Biochemist: The target is a cobalamin biosynthesis protein from Actinoplanes sp. TFC3, possibly a single domain of it: MSFYLGIGARSGVLITELEQAVAALELTEVAGVGTLDRRGFLMEAFAAGRGGPLLLFSQAELAQVRTPGVVLRTGAPSVAEASALLAAGPGARLVVPKRPFARVTVAVAERSL

The starting design is an 86-residue minibinder: PLLKKIKKIYKRLYKYLKKKGVSKKRLKRFKKIFKKVARRMLAQYAGKEDFSDEEINSIVKKIGINALARFLDELFGYDDDDDDDY

Here is the predicted structure of the unmutated complex.
Amino acid sequence: MSFYLGIGARSGVLITELEQAVAALELTEVAGVGTLDRRGFLMEAFAAGRGGPLLLFSQAELAQVRTPGVVLRTGAPSVAEASALLAAGPGARLVVPKRPFARVTVAVAERSL
Amino acid sequence: PLLKKIKKIYKRLYKYLKKKGVSKKRLKRFKKIFKKVARRMLAQYAGKEDFSDEEINSIVKKIGINALARFLDELFGYDDDDDDDY
């Protein structure tokens, strides 16, 4: 069973805030981390500290993602939810819907099968 | 202690950026960013006085990495807080 983490973040986020948001999910492990490709140097540093793969998605890729019950606000889905689903691959399901923590939003998707 | 190592990492990063040609104006901005990151991150440990050497090194490294990454994000225009959902 493979879980994929999706992360969105606001300006000024701390790497420790990213770590705390993930810790609050109480997952034993994740197979990968997805985020927006222009989240910059901080997300790269966070992923490197975890030792796992960072999967970057363009805004166009994230915009194509649909989930049951997700409502697009300005034509763009949640970065956390969309990147988690894209990272987990086709047929993935959202097992933890977006969850905000200060300047971080996290979500978890489960890979199909 | 912890504060001494934080000051040392700041001085090391400041010298590095200066050597790379970062302007005096941007070095002043880096100092502000570093101070803010350090203050916010240390607040997460308020009341804790029992740090192992590993914990100290980890905290100091995270402050340095975070401050540098945030400075670079600002410099390249990645640090945008207008998005409602990231």

Where do they meet?

Structural biologist: All the structures and outcomes here are computed, not measured. The binder's second and third helices cover the target's Gly12 to Thr16 stretch and its helical Phe41 and Leu42. The binder's acidic tail lies along target Ala9 to Ser11 and reaches Ser78 and Lys98.

Biochemist: Each round changes the best binder so far, the parent. What does p.Arg40Asn do?

Structural biologist: It ranks far lower. Binder Arg40, on the second helix, touches target Leu14, hydrogen-bonds to the Gly12 backbone and pairs with Glu17, though it lies near the like-charged Arg103. The variant has no reliable pose, so lost contacts are only a possible cause.

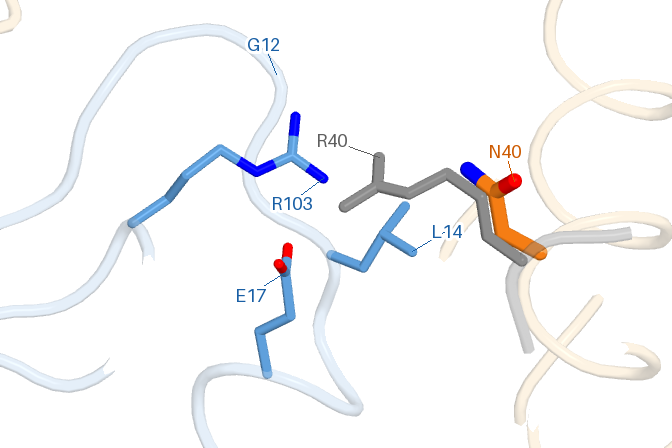
The p.Arg40Asn site with target Gly12, Leu14, Glu17 and Arg103, with the old side chain gray, the new one orange and target residues blue. Throughout, dashed lines are the polar contacts of just the one model drawn; the description keeps to bonds found in a majority of the models.

Biochemist: And p.Lys62Met with p.Asp85Glu?

Structural biologist: The pair is predicted to impair binding severely. In the parent, third-helix Lys62 forms a salt bridge with target Glu19, while tail Asp85 bonds to target Ser78 and Lys98. Methionine cannot keep its bridge, but without a dependable model neither change can be singled out.

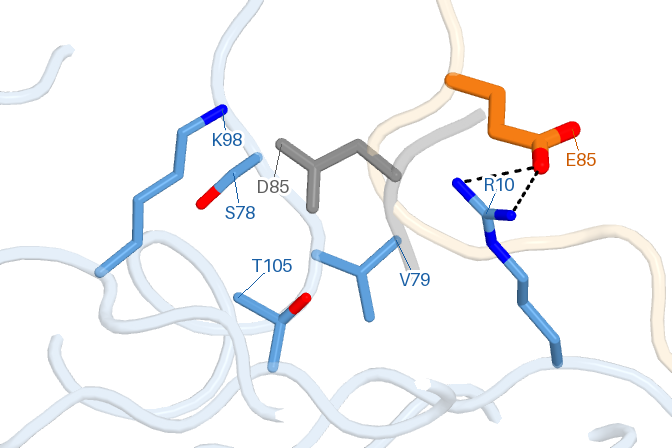
The p.Asp85Glu site with target Ser78, Val79 and Lys98.

Biochemist: What about p.Ala69Leu and p.Tyr86Arg?

Structural biologist: They are far inferior by the score, and the binder cannot be placed confidently. Its third-helix Ala69 sits against target Phe41 and Leu42, where leucine might be too bulky. Its terminal Tyr86 rests on target Ala9 and Arg10.

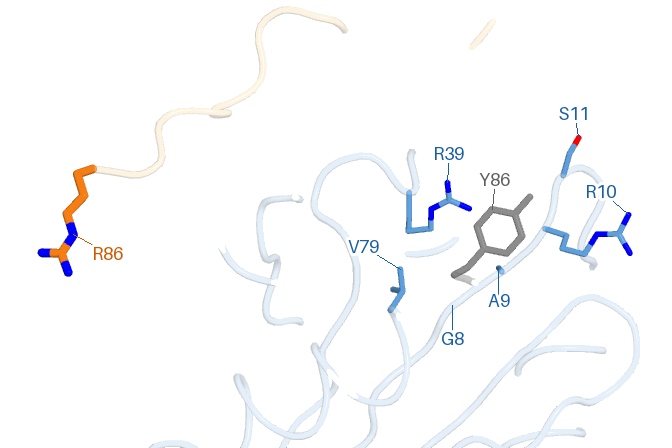
The p.Tyr86Arg change on the parent's pose, with target Ala9, Arg10 and Ser11.

Biochemist: Next, p.Ile65Gly with p.Phe76Val?

Structural biologist: That is predicted to be strongly deleterious, with no trustworthy pose. On the binder's third helix, Ile65 only grazes target Ala45, and Phe76 lies against target Phe41. Glycine could loosen the helix, and valine gives up an aromatic contact.

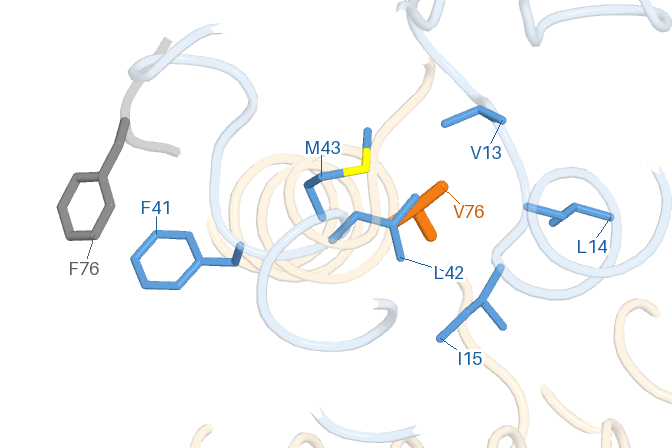
The p.Phe76Val change on the parent's pose, with target Phe41 and Leu42.

Biochemist: How do p.Val37Thr and p.Ala69Met fare?

Structural biologist: They rank much lower, and the binder's placement is uncertain. Threonine adds polarity where second-helix Val37 meets target Leu14. Methionine is another large replacement for Ala69, so crowding at target Phe41 and Leu42 is plausible but unproven.

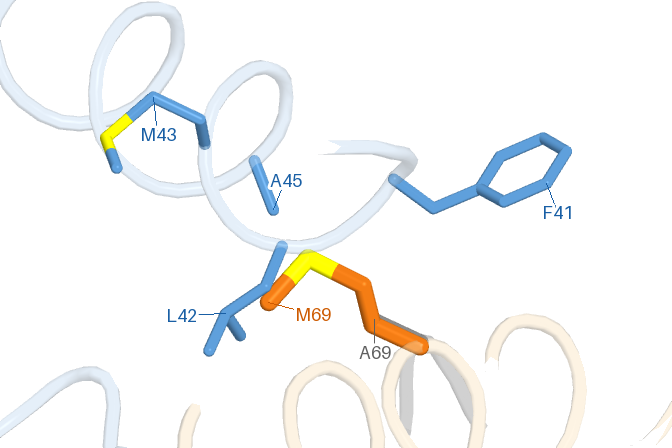
The p.Ala69Met change on the parent's pose, with target Phe41, Leu42 and Ala45.

Biochemist: What if p.Tyr86Arg comes with p.Asn66Asp?

Structural biologist: That is predicted to be neutral. Like the asparagine, third-helix Asp66 touches target Leu14 and Ile15 and hydrogen-bonds to the Ile15 backbone. Binder Arg86 trades the tyrosine's packing for a backbone hydrogen bond to target Lys98, and binder Arg70 gains a bond to the target's Val13 backbone. Arginine being tolerated here casts suspicion on the earlier Leu69. The parent stays.

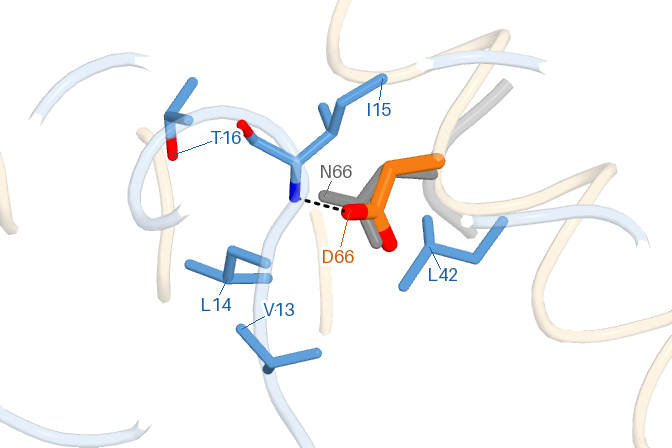
The p.Asn66Asp site with target Val13, Leu14 and Ile15.

Biochemist: And p.Asn66Tyr with p.Ala69Gly?

Structural biologist: This variant is greatly inferior by the score and has no credible pose. Tyrosine may not fit where Asn66 meets the target backbone, while glycine removes the methyl group facing target Phe41 and Leu42. Either could matter.

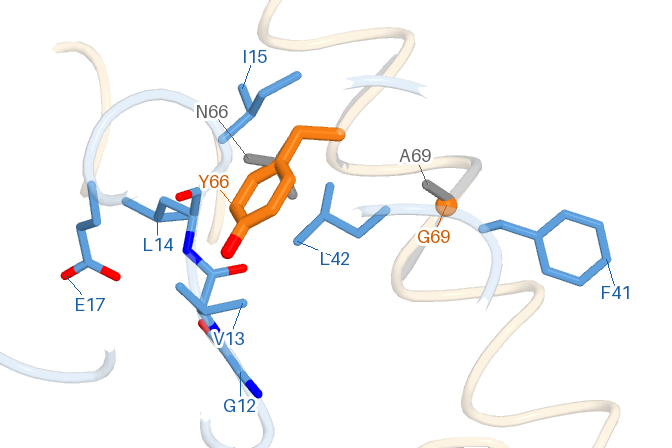
The p.Asn66Tyr and p.Ala69Gly changes on the parent's pose, with target Leu14, Ile15, Phe41 and Leu42.

Biochemist: What does p.Asn66Met do alone?

Structural biologist: It is predicted to impair binding sharply, leaving the pose unresolved. Methionine could offer packing to target Leu14, but it lacks the polar group that asparagine and aspartate present to the Ile15 backbone. That may be the cost.

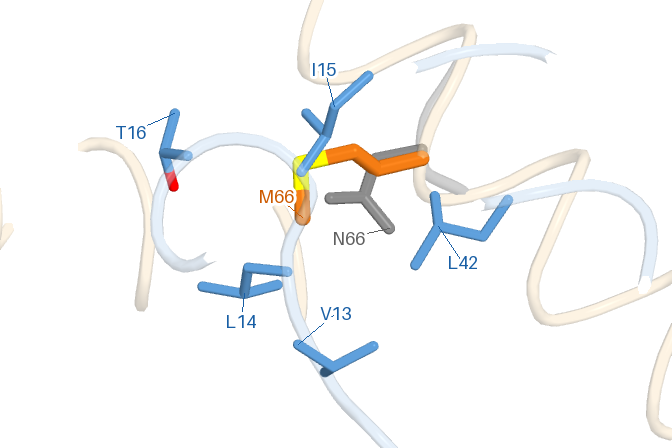
The p.Asn66Met change on the parent's pose, with target Leu14 and Ile15.

Biochemist: And p.Asp73Leu?

Structural biologist: It ranks far lower, without a convincing model. Third-helix Asp73 touches target Gly40 and Phe41 and hydrogen-bonds to the backbone of Phe41 and Leu42. A carboxylate suits exposed backbone amides, which leucine would presumably leave unsatisfied.

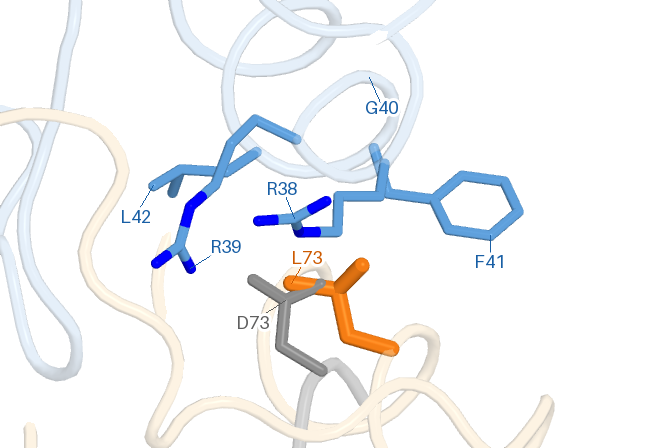
The p.Asp73Leu site with target Arg39, Gly40, Phe41 and Leu42.

Biochemist: What happens with p.Arg40Asp?

Structural biologist: It is predicted to improve binding, and becomes the parent. Binder Asp40 still touches target Leu14 but gives up the bonds to Gly12 and Glu17, while binder Arg70 gains a hydrogen bond to the target's Val13 backbone. The like-charge encounter with target Arg103 disappears. Asparagine would also remove that, so the negative charge itself may help, although no new salt bridge appears.

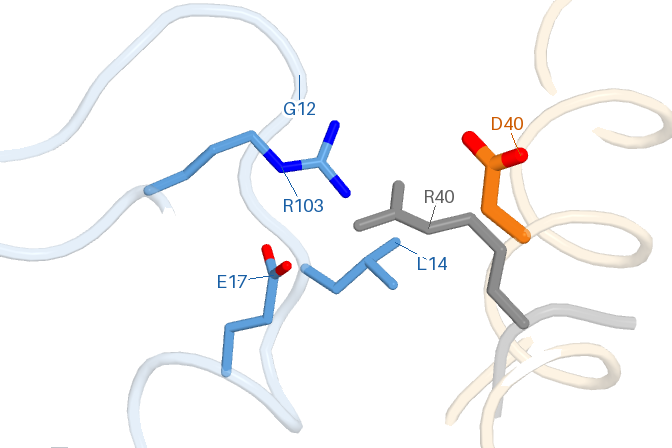
The p.Arg40Asp site with target Gly12, Leu14, Glu17 and Arg103.

Biochemist: On that parent, what about p.Asn66Gln and p.Asp85Phe?

Structural biologist: They rank about level with it, and are not kept. Binder Gln66 retains the hydrogen bond to the target's Ile15 backbone and adds one to Val13. Binder Asp85, which in this parent pairs with target Arg73, gives way to a phenylalanine against target Gly8, Leu36 and Arg38. The pose shifts and binder Asp73 loses its bond to target Leu42, so gains and losses may cancel.

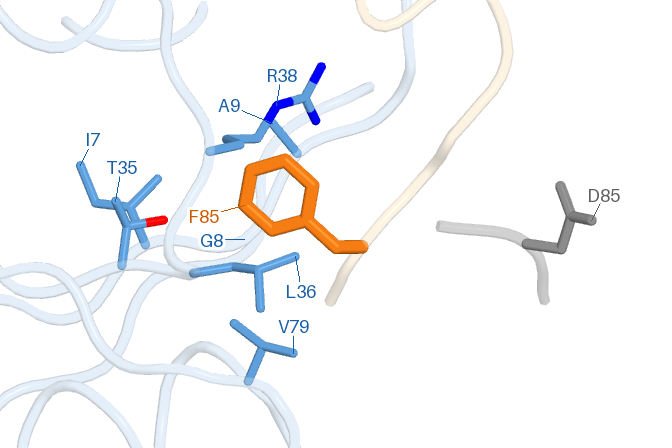
The p.Asp85Phe site, with the parent laid onto the new pose, beside target Gly8, Ala9, Leu36 and Arg38.

Biochemist: Then p.Met41Gln with p.Asp82Phe?

Structural biologist: These are predicted to be highly deleterious, and no pose is reliable. Second-helix Met41 packs against target Thr16, while tail Asp82 pairs with target Arg10 and bonds to the Ser11 backbone. One change makes a nonpolar contact polar and the other removes a charge, and their effects cannot be separated.

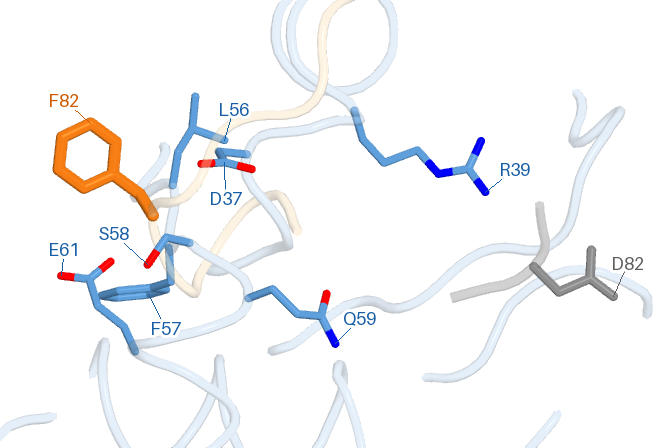
The p.Asp82Phe change on the parent's pose, with target Asp37, Arg39 and Gln59.

Biochemist: How about p.Arg70His and p.Leu72Lys, on the third helix?

Structural biologist: They are predicted to be neutral, so the parent stands. Binder His70 keeps arginine's bond to the target's Val13 backbone, loses the one to Gly12, and touches Gly12, Val13 and Leu42. Binder Lys72 lies on target Phe41 as leucine did, probably through its hydrocarbon stem. Binder Asp40 now pairs with target Arg103, but binder Lys36 brings a like charge close to it.

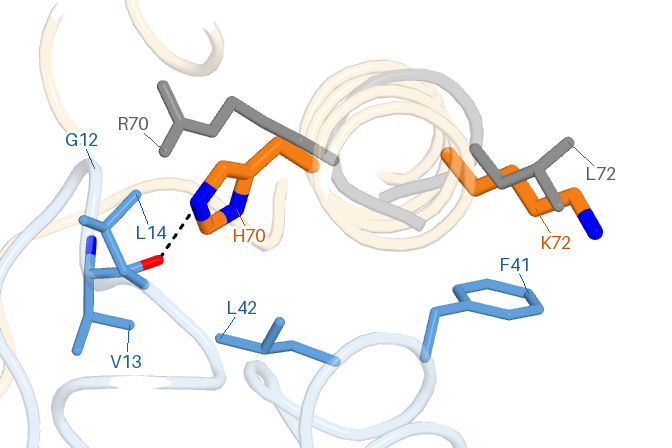
The p.Arg70His and p.Leu72Lys sites with target Gly12, Val13, Phe41 and Leu42.

Biochemist: And p.Asp40Trp with p.Asp83Trp?

Structural biologist: They are much inferior by the score, with the binder's position in doubt. Binder Asp40 touches target Leu14, and tail Asp83 fits against target Gly8 and Val79 while bonding to the Ala9 backbone. Either the added bulk or the lost charges could be responsible.

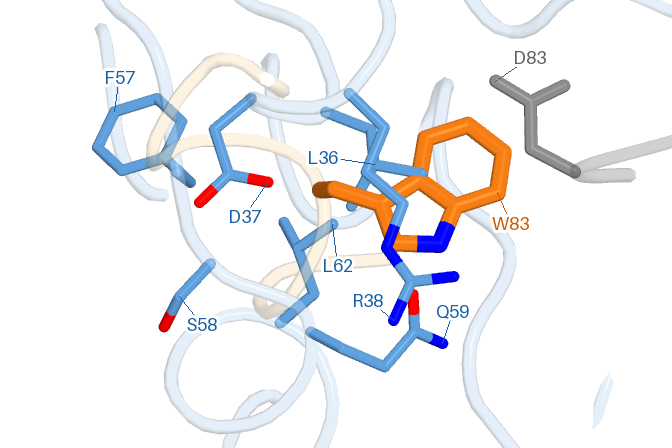
The p.Asp83Trp change on the parent's pose, with target Leu36, Arg38 and Gln59.

Biochemist: What does p.Lys62Leu do?

Structural biologist: It ranks far below the parent and yields no dependable pose. Leucine cannot form the salt bridge with target Glu19. This change stands alone and agrees with the methionine round, suggesting that the positive charge matters.

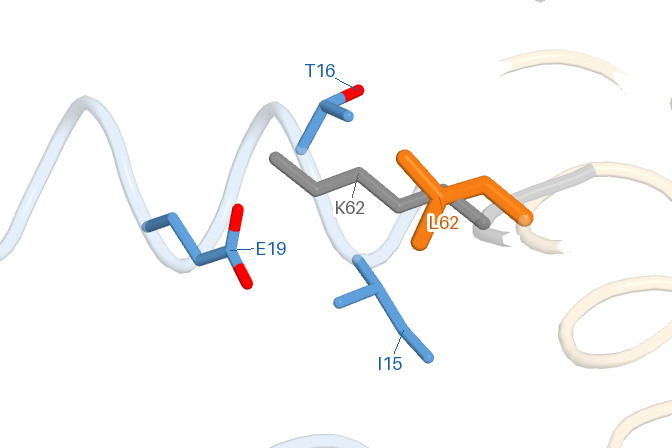
The p.Lys62Leu site with target Ile15, Thr16 and Glu19.

Biochemist: And p.Gln44Asp with p.Phe76Leu?

Structural biologist: They are predicted to impair binding greatly, with no clear placement. Second-helix Gln44 hydrogen-bonds to target Thr16, and aspartate would put a shorter, negative side chain near target Glu17. Leucine, like valine earlier, removes the binder ring facing target Phe41. Both explanations are tentative.

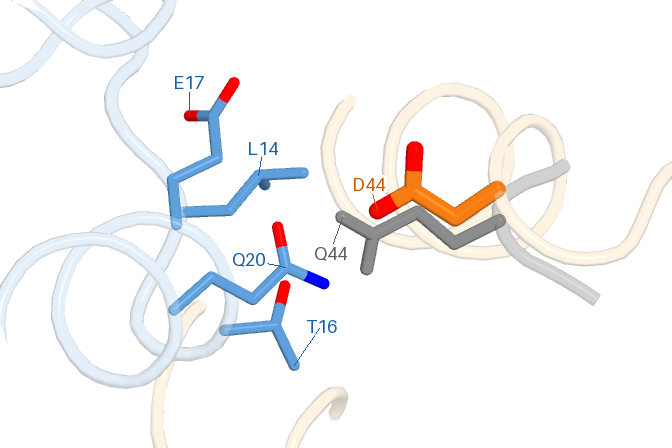
The p.Gln44Asp site with target Leu14, Thr16 and Glu17.

Biochemist: What about p.Asp73Glu with p.Asp80Ser?

Structural biologist: The pair is superior by the score and is carried forward. Binder Glu73 exchanges aspartate's bonds to the target's Phe41 and Leu42 backbone for a salt bridge with Arg39. In the tail, Asp80 rested on target Arg38, whereas Ser80 just brushes target Ser11. Binder Gln44 and Lys62 gain packing on target Leu14 and Ile15, respectively. Either acid at position 73 finds a polar partner, which leucine could not, but the credit belongs to the pair.

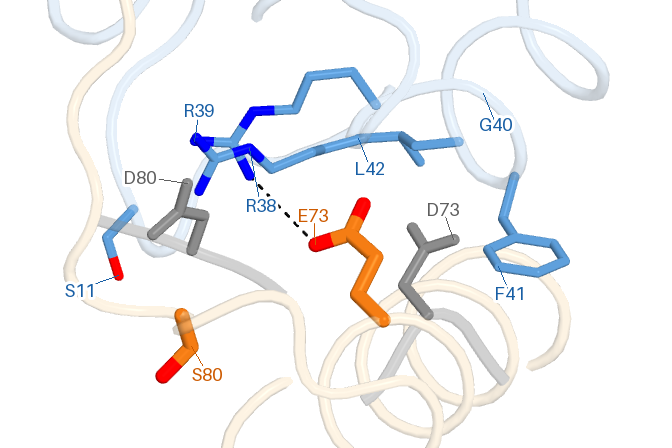
The p.Asp73Glu and p.Asp80Ser sites with target Ser11, Arg38, Arg39 and Phe41.

Biochemist: How does p.Asn66Ser fare?

Structural biologist: It is predicted to be strongly deleterious. Binder Ser66 keeps both the contact with target Leu14 and the bond to the Ile15 backbone, so its own contacts do not explain this. Elsewhere, binder Asp40 and Gln44 lose touch with target Leu14, and binder Arg70 loses its bond to target Gly12. The shorter side chain may seat the helices differently.

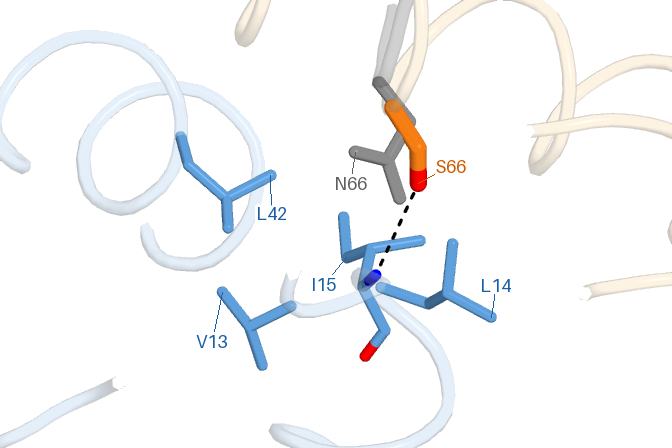
The p.Asn66Ser site with target Val13, Leu14 and Ile15.

Biochemist: And p.Gln44Leu with p.Asp84Leu?

Structural biologist: They rank higher and are kept. Binder Leu44 gives up the hydrogen bond to target Thr16 and packs against both Thr16 and Leu14. Tail Asp84 lay against target Gly8, Ala9 and Val79, with hydrogen bonds to Ala9, whereas Leu84 meets Leu36, Gln59 and Val79. Binder Asn66 gains a bond to the target's Val13 backbone, while binder Met41 leaves target Thr16. Both leucines plausibly cover nonpolar surface, though neither is tested alone.

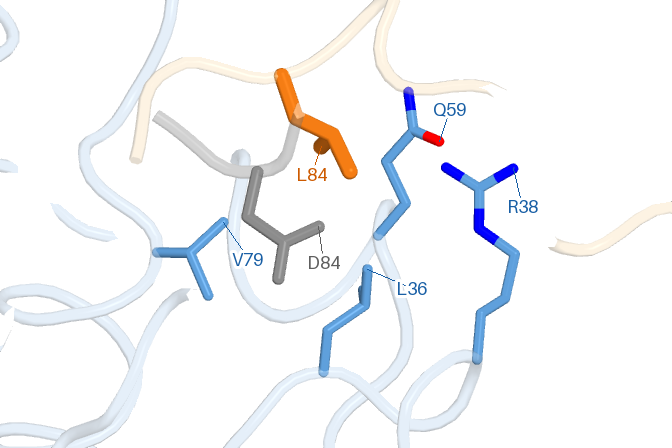
The p.Asp84Leu site, with the parent laid onto the new pose, beside target Leu36, Gln59 and Val79.

Biochemist: Which design is best overall?

Structural biologist: That one, carrying p.Arg40Asp, p.Gln44Leu, p.Asp73Glu, p.Asp80Ser and p.Asp84Leu. It ranks far above the start, with a confidently predicted interface: PLLKKIKKIYKRLYKYLKKKGVSKKRLKRFKKIFKKVARDMLALYAGKEDFSDEEINSIVKKIGINALARFLEELFGYDSDDDLDY

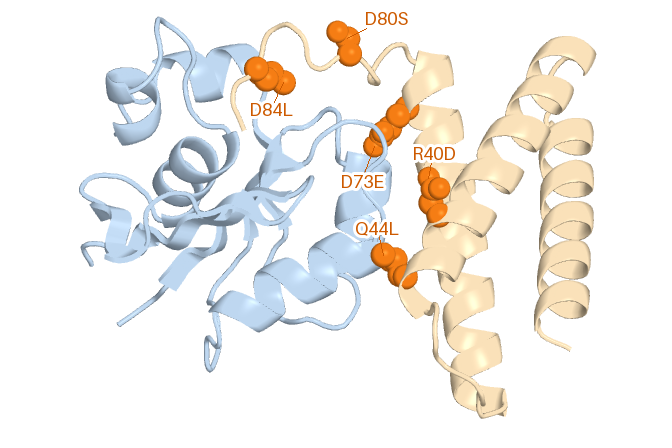
The final complex, with the target pale blue, the binder pale orange and side chains that differ from the start as orange spheres.

Biochemist: So what does this target want from a binder?

Structural biologist: The predictions favor nonpolar cover over target Leu14 and Thr16, supplied by binder Met41 and Leu44, with aspartate at binder position 40. At binder position 66 they favor a medium-sized polar side chain bonding to the target's Ile15 backbone: asparagine, with aspartate and glutamine tolerated in paired changes.

Charges appear to anchor the edges, with binder Lys62 facing target Glu19 and binder Glu73 facing target Arg39. Around target Phe41, the best design keeps a small Ala69 and an aromatic Phe76, and its tail places Leu84 against target Leu36 and Val79. The evidence for those three comes only from paired changes. Binder positions 70, 72, 85 and 86 seem more forgiving.

The clearest things to avoid, each predicted to be very costly alone, are asparagine at binder position 40, leucine at 62 or 73, and methionine or serine at 66.